The target is a pyridoxamine 5'-phosphate oxidase N-terminal domain-containing protein.

Target sequence: MASWQEFEKEIPDLAARVVASMGKGRHKTMATLRADGSPRISGTEVEFKDGEVWIGSMPGAVKALDLRRDGRVAIHSPSDDPDDANPGAWSGDAKLSGRAVEVDDAAVLQAYGGPPGQEFHLFRIDVSEVVFTRVDEEGEHLVVDMWHEGRGRRVVRRK

Starting minibinder sequence: MKLTKHQKEIIEVGEQTIDLYRRYREYIKEHGADGSRFYFWLREDFQDNLEEFAELLNVSADDFENIEDIEKIVKDLR

In silico complex, binder last:
Amino acid sequence: MASWQEFEKEIPDLAARVVASMGKGRHKTMATLRADGSPRISGTEVEFKDGEVWIGSMPGAVKALDLRRDGRVAIHSPSDDPDDANPGAWSGDAKLSGRAVEVDDAAVLQAYGGPPGQEFHLFRIDVSEVVFTRVDEEGEHLVVDMWHEGRGRRVVRRK
Amino acid sequence: MKLTKHQKEIIEVGEQTIDLYRRYREYIKEHGADGSRFYFWLREDFQDNLEEFAELLNVSADDFENIEDIEKIVKDLR
């Protein structure tokens, strides 16, 4: 596992594209694991702050209980359709996967801030895979720009 | 009282759903449906739990018109 900060320092241009893709909308799609190992899809807000990736959630929320039980997580950016008239102008999409780590340090929770007067759970996401997908400017290739911990960055072009 | 594992899960998720609903309603009372990130946190977390509760009962989340429907199911199982 790498922290987001470690990944960002290694490959800052890919990190910037991922942050931009995640910022296209308020809600990202998150996959977590139910107690029986089956998948759950949830809408979630994801914050890139102070070099880390954060998810806040309320006590008793099933997505938070999933992450407390098994931290394996994947997050996909808000998606949009490519522009049929200009597919190279498509902003692309991003996904990341790794492990959620709950933060229980009172000072960190206070600084992050949750709903006024309410306790909340806070998770930092450490990454093992980061992927950004786009179409090249000519509209001829799908460009998959990916990083895996331990393997580094790879770029694949598909017609 | 001998509860199955499935019935215990219904009770637990039901209680969590009721608590999330109360927190969501308290937020709206104090701040309104203000479109903030906190409003969406509370709204989405409540909805996710409601959907899980409905799935455990093999019904639609739309079958619950008010929180009292959920409270009654949980109470009747205890």
């Amino acid at each position: 596992m790498a922290s987001w900060q470690e990944f960002e320092k290694e490959i800052p241009d890919l990190a910037a594209r991922v942050v931009a893709s995640m910022g296209k909308g308020r809600h990202k799609t998150m996959a977590t694991l139910r107690a029986d190992g089956s998948p759950r899809i949830s809408g979630t807000e994801v914050e890139f702050k102070d070099g880390e990736v954060w998810i806040g959630s309320m006590p008793g929320a099933v997505k938070a209980l999933d992450l407390r039980r098994d931290g394996r997580v994947a997050i996909h950016s808000p998606s949009d359709d490519p522009d049929d008239a200009n597919p190279g102008a498509w902003s692309g999409d991003a996904k990341l996967s790794g492990r959620a780590v709950e933060v229980d340090d009172a000072a960190v929770l206070q600084a992050y801030g949750g709903p006024p007067g309410q306790e909340f759970h806070l998770f930092r996401i450490d990454v093992s895979e980061v992927v950004f997908t786009r179409v090249d400017e000519e509209g001829e290739h799908l460009v998959v720009d990916m990083w895996h911990e331990g393997r580094g960055r790879r770029v694949v072009r598909r017609k | 009282m001998k509860l199955t594992k499935h019935q215990k899960e219904i009770i637990e998720v039901g209680e969590q759903t009721i608590d999330l609903y109360r927190r969501y309603r308290e937020y709206i009372k104090e701040h309104g449906a203000d479109g903030s990130r906190f409003y969406f946190w509370l709204r989405e977390d409540f909805q996710d739990n409601l959907e899980e509760f409905a799935e455990l009962l093999n019904v639609s989340a739309d079958d619950f018109e008010n929180i009292e429907d959920i409270e009654k199911i949980v109470k009747d199982l205890r």

All structures and effects on binding described here are computed predictions, not measurements.

## Trial 1: F38Y

The substitution F38Y, in the binder's second helix, is predicted to be tolerated. Phe38 lies along the target loop from Gly113 to Pro116. Tyrosine covers the same stretch except Gly113, while binder Asp45 loses its hydrogen bond to target Ser57. The parent sequence, meaning the best design so far, changes only with an improvement, so Phe38 stays.

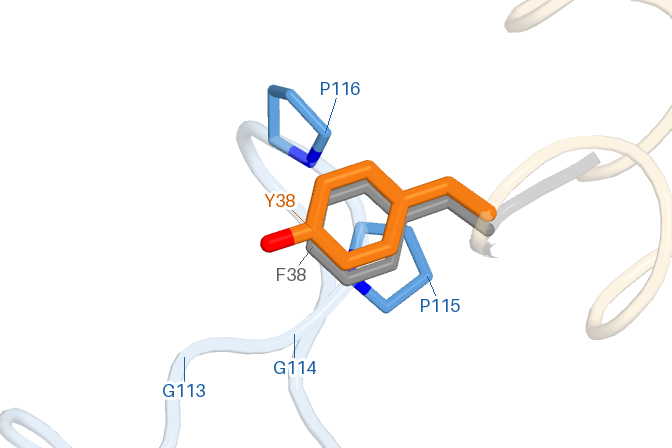
F38Y beside target Gly113 to Pro116, with the old side chain gray, the new one orange and target residues blue. Each close-up shows one of several predicted models, with close polar atoms joined by dashes; the text follows the consensus of the predictions, so the two can differ.

## Trial 2: W41M

W41M is predicted to be advantageous. Trp41, also in helix 2, touches target Gly56, Met58, Gly114, Pro115 and Phe120. Methionine gives up Gly114 and Phe120 but adds Ser57, and binder Phe38 loses target Gly113. A slim, flexible side chain may fit against this target strand better than a rigid indole. Met41 enters the parent sequence.

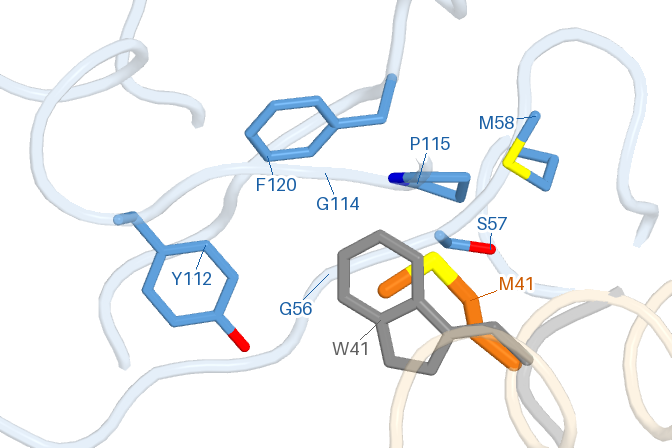
W41M among target Gly56, Ser57, Met58, Pro115 and Phe120.

## Trial 3: M41I+E44Y

Together, M41I+E44Y are predicted to be damaging. Ile41 reaches target Glu45 and Phe120 but loses Ser57 and Pro115. One helical turn along, Tyr44 preserves glutamate's hydrogen bond to target His27 and adds contact with Gly43. Branched isoleucine may fit less well than methionine, although the pair does not separate the two effects. Neither is kept.

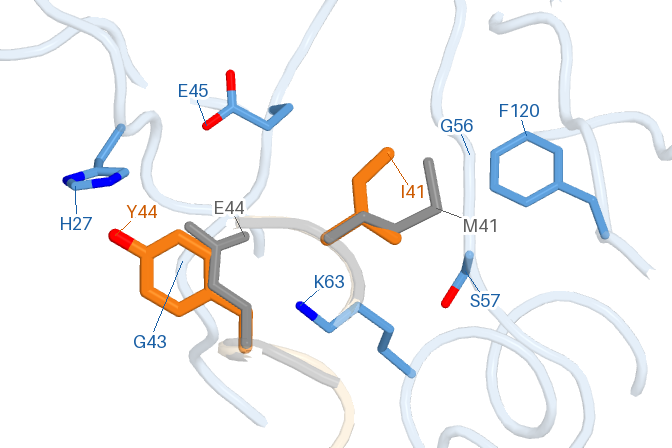
M41I+E44Y with target His27, Gly43, Glu45, Ser57 and Phe120.

## Trial 4: E44I

The prediction for E44I is that it is tolerated. Isoleucine cannot make glutamate's hydrogen bond to target His27, but still rests against that residue, which suggests the bond contributes little overall. The parent sequence retains Glu44.

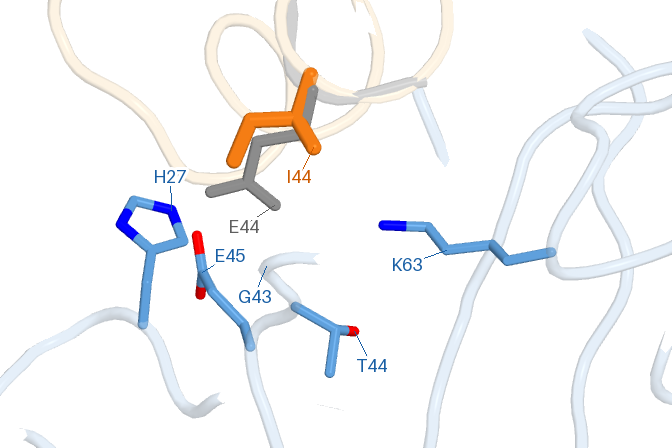
E44I near target His27, Gly43 and Glu45.

## Trial 5: F38A+N49H

F38A+N49H is predicted to be severely damaging. In the parent sequence, Phe38 covers target Gly114 to Pro116, and Asn49 of helix 2 hydrogen-bonds to the backbone of target Gly60 and Val62. The variant cannot be placed reliably on the target, so its contacts are unknown. Removing the ring, disturbing the backbone bonds or both could be responsible, and the pair is discarded.

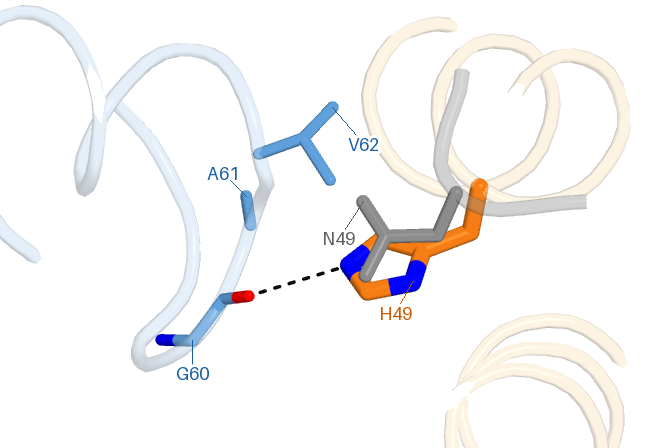
N49H beside target Gly60, Ala61 and Val62.

## Trial 6: G35E

G35E, in the loop before the binder's second helix, is predicted to be neutral. Gly35 hydrogen-bonds through its backbone to target Arg26, whereas glutamate only grazes that arginine. Despite the opposite charges, no salt bridge appears, and Gly35 stays.

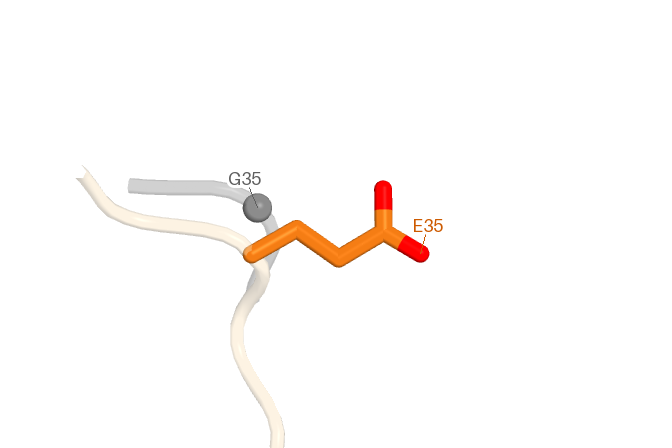
G35E, with no target residue near enough to be drawn.

## Trial 7: F38M

A damaging effect is predicted for F38M. Methionine leaves target Gly114 to Pro116 for Met58, Gln118 and Phe120. Among the neighboring shifts, binder Arg37 loses its bond to target Gly113, and binder Met41 trades target Pro115 for Phe120. A flat ring probably suits the exposed glycine and proline surface better than a flexible chain, and Phe38 is retained.

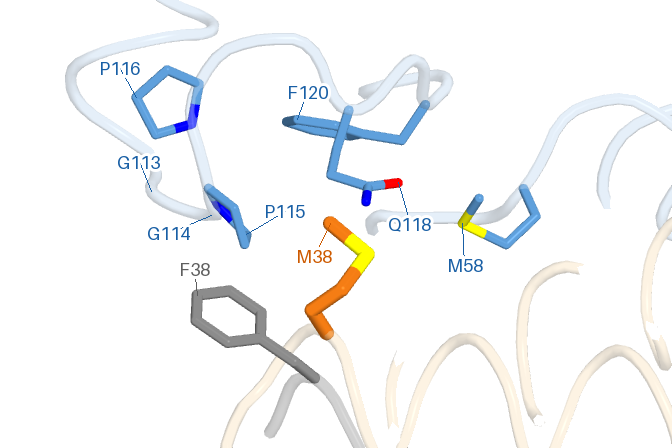
F38M with target Met58, Gly114 to Pro116, Gln118 and Phe120.

## Trial 8: R37G

R37G is predicted to be damaging. Arg37, early in helix 2, hydrogen-bonds to the backbone of target Tyr112 and Gly113, while glycine merely brushes target Arg26 and Glu45. Binder Phe38 and Met41 also lose proline contacts, and binder Arg23 loses its bond to target Gln118. Arginine may secure this whole region, and glycine may also loosen the helix. The substitution is dropped.

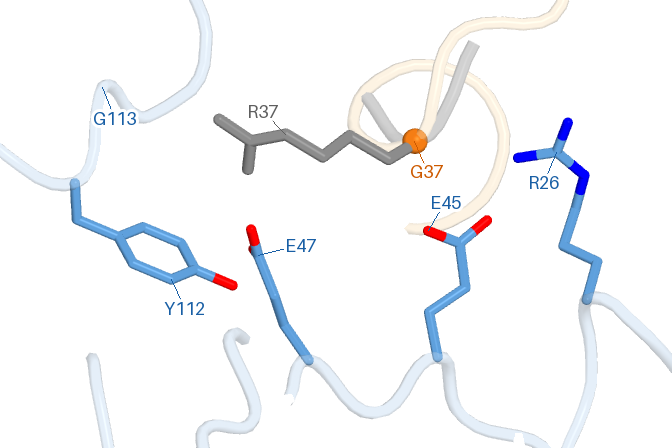
R37G with target Arg26, Glu45, Tyr112 and Gly113.

## Trial 9: R37Y+F38Y

The pair R37Y+F38Y is predicted to be highly damaging. Tyr37 replaces arginine's bonds with others to target Tyr112 and the Gly56 backbone, and Tyr38 bonds to the backbone of target Gly114. Elsewhere, hydrogen bonds to target Gln118 and His27 disappear, and binder Leu42 loses target Pro115. Since F38Y was tolerated in the starting design, replacing arginine is the likelier cause, though two adjacent tyrosines may also interfere. Neither is adopted.

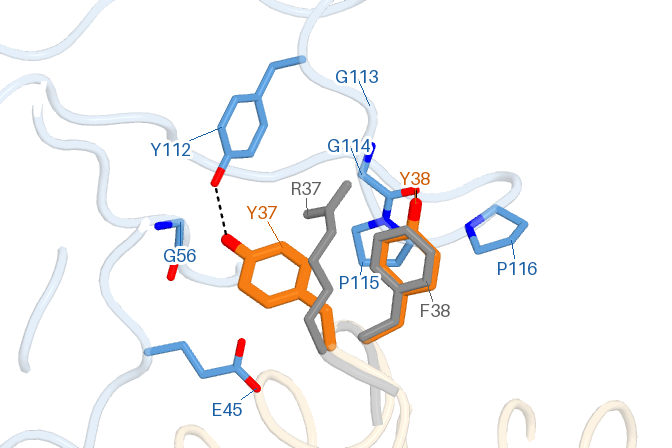
R37Y+F38Y near target Glu45, Gly56 and Tyr112 to Pro116.

## Trial 10: E52W

Farther along helix 2, E52W is predicted to be tolerated. Glu52 forms salt bridges with target Arg34 and Arg40. Tryptophan loses both but lies against Arg34 and still touches target Val62, while binder Glu55 also loses its bridge to Arg34. The broad ring may compensate for the missing charge pairs. The parent sequence is unchanged.

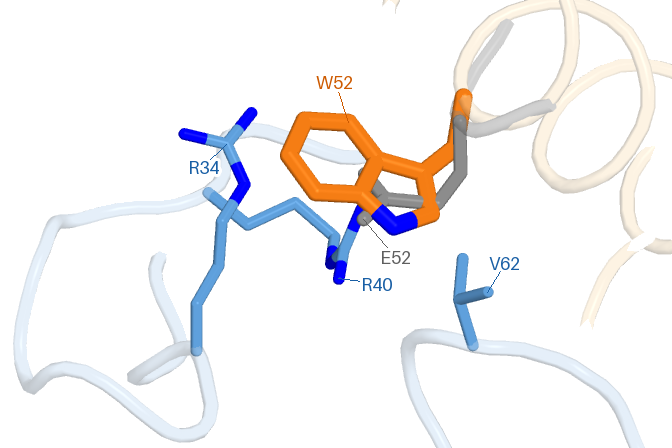
E52W beside target Arg34, Arg40 and Val62.

## Trial 11: N49L

N49L is predicted to be strongly damaging. Leucine touches target Gly60, Ala61 and Val62, but cannot reproduce asparagine's hydrogen bonds to their backbone. Binder Asp45 also loses its bond to target Ser57, and binder Asp48 its salt bridge to target Lys63. The two side chains are similar in size, so the polar amide appears to be what matters. Asn49 remains.

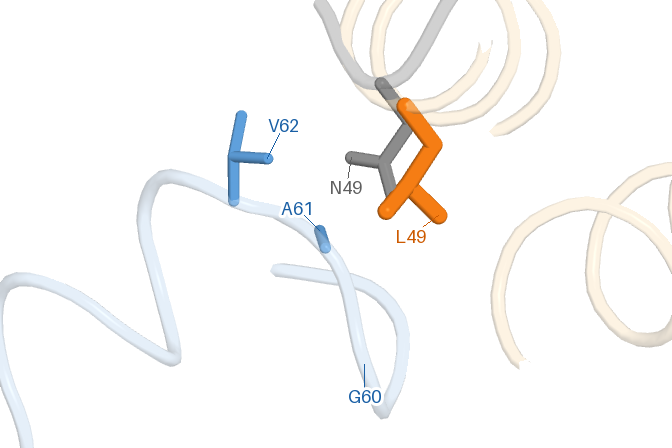
N49L against target Gly60, Ala61 and Val62.

## Trial 12: Q16N+E44I

Q16N+E44I is predicted to be advantageous. In helix 1, the shorter Asn16 touches target Gly60 as glutamine did. Ile44 stays against target His27 without the hydrogen bond, and binder Asn49 loses its packing against target Val62 but keeps its backbone bonds. These contacts do not explain the gain. E44I alone was neutral, which points to Asn16 or to the combination. Both join the parent sequence.

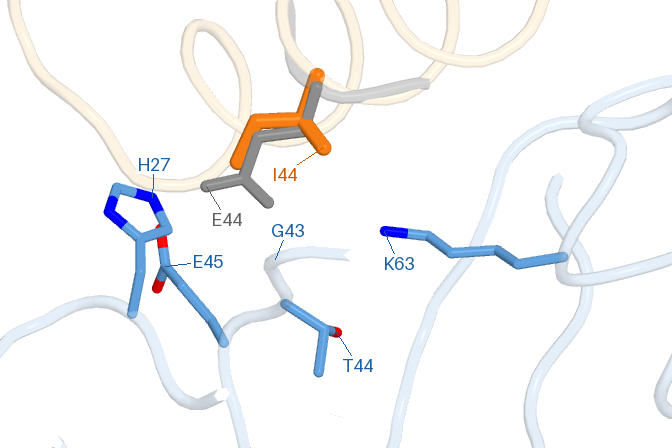
E44I with target His27, Gly43 and Glu45.

## Trial 13: F38Y+L42A

The predicted effect of F38Y+L42A is damaging. Leu42, in helix 2, spans target Met58 and Pro115, but alanine reaches only Met58. Tyr38 shifts from target Gly114 and Pro116 toward Met58 and hydrogen-bonds to Gln118, perhaps moving into the space leucine vacates. The pair is not carried forward.

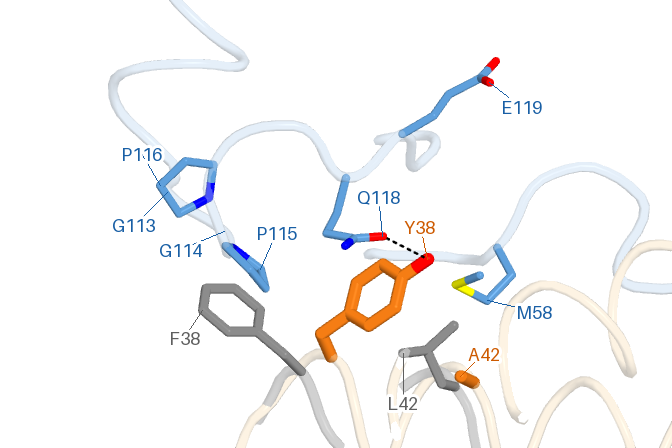
F38Y+L42A near target Met58, Gly114 to Pro116 and Gln118.

## Trial 14: F38Y

On its own in the current parent sequence, F38Y is predicted to be tolerated. Tyrosine preserves the ring's contacts with target Gly114 to Pro116, and binder Arg37 gains a salt bridge to target Glu47. This makes L42A the likelier source of the preceding loss. With no overall gain, Phe38 stays.

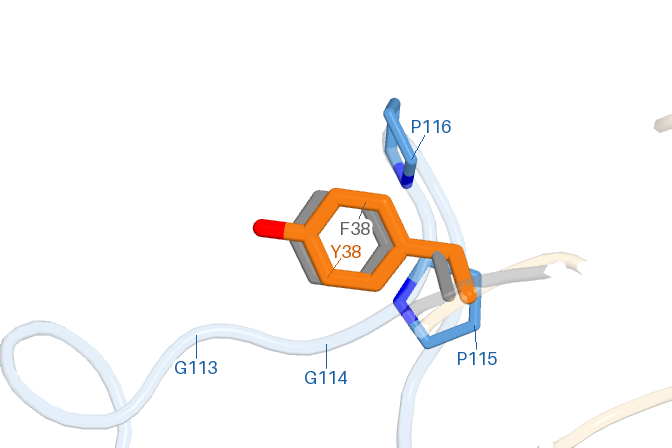
F38Y along target Gly113 to Pro116.

## Trial 15: D45H+E55D

D45H+E55D, both in helix 2, is predicted to be damaging. His45 keeps the bond to the backbone of target Met58, but loses aspartate's hydrogen bond to target Ser57 and salt bridge to Lys63. Asp55 still pairs with target Arg34, as glutamate did. The contacts therefore implicate position 45, though neither substitution is tested alone. Both are set aside.

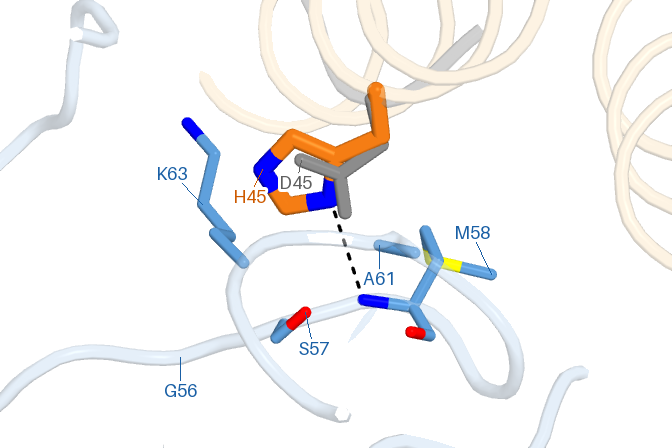
D45H among target Ser57, Met58, Ala61 and Lys63.

## Trial 16: F40V+L42A

Shrinking two side chains of helix 2 with F40V+L42A is predicted to be damaging. Phe40 rests on target Arg26 and His27, whereas valine touches His27 and Glu45. Ala42 loses target Pro115 and scarcely reaches Met58, and binder Phe38 loses target Pro116. Reduced nonpolar coverage is a plausible cause, and the parent sequence stands.

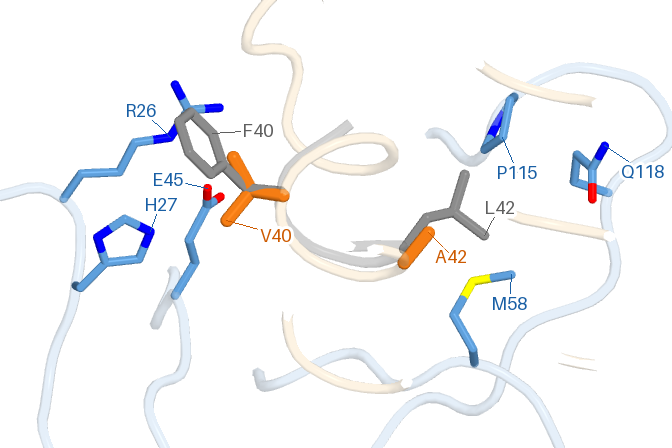
F40V+L42A with target Arg26, His27, Glu45, Met58 and Pro115.

## Trial 17: L42A

L42A alone is predicted to be damaging. Alanine again loses target Pro115 and makes only glancing contact with Met58. Binder Arg23 gains contacts with target Met58 and Pro59, apparently without making up the difference. Leucine's bulk seems necessary to span this nonpolar patch, and it is kept.

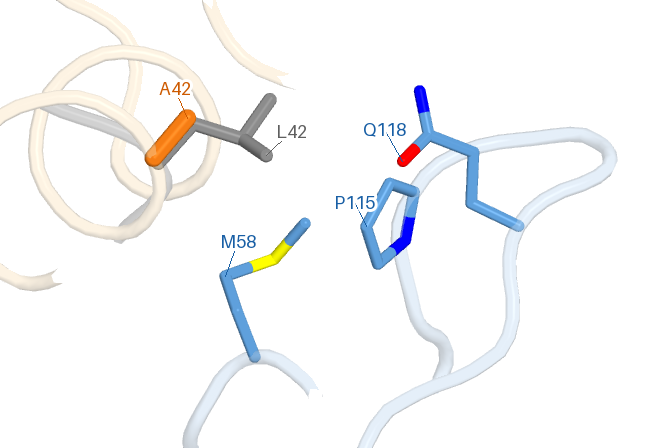
L42A beside target Met58, Pro115 and Gln118.

## The final design and the target's preferences

The best design carries Q16N+W41M+E44I. It is predicted to be far better than the starting binder, and its interface is modelled with confidence.

Final sequence: MKLTKHQKEIIEVGENTIDLYRRYREYIKEHGADGSRFYFMLRIDFQDNLEEFAELLNVSADDFENIEDIEKIVKDLR

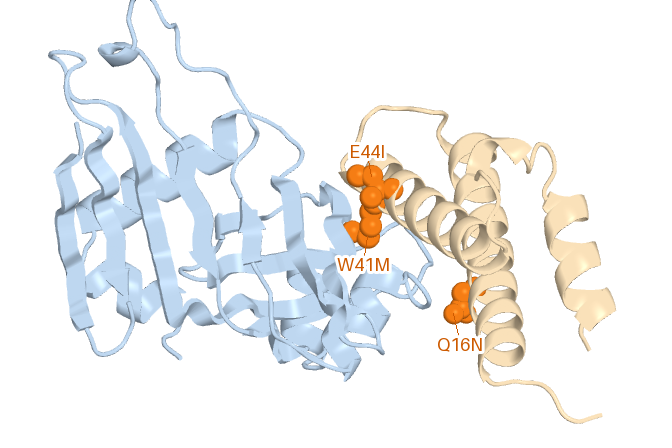
The final complex, with the target pale blue, the binder pale orange and side chains that differ from the start as orange spheres.

The predictions favor a binder whose second helix carries most of the interface. Its polar anchors are Asn49, bonding to the backbone of target Gly60 and Val62, Arg37, bonding to the backbone of target Tyr112 and Gly113, and probably Asp45, facing target Ser57 and Lys63. Around target Met58 and the loop containing Pro115, the binder does best with an aromatic ring at 38, flexible methionine at 41 and leucine's bulk at 42. Asn16 and Ile44 are favored as a pair, while binder positions 35 and 52 accept the substitutions tried without benefit.

The predictions argue against removing the backbone-binding side chains at 37 and 49, giving up the ring at 38, or shrinking 42 to alanine. In these trials, new contacts nearby do not offset such losses.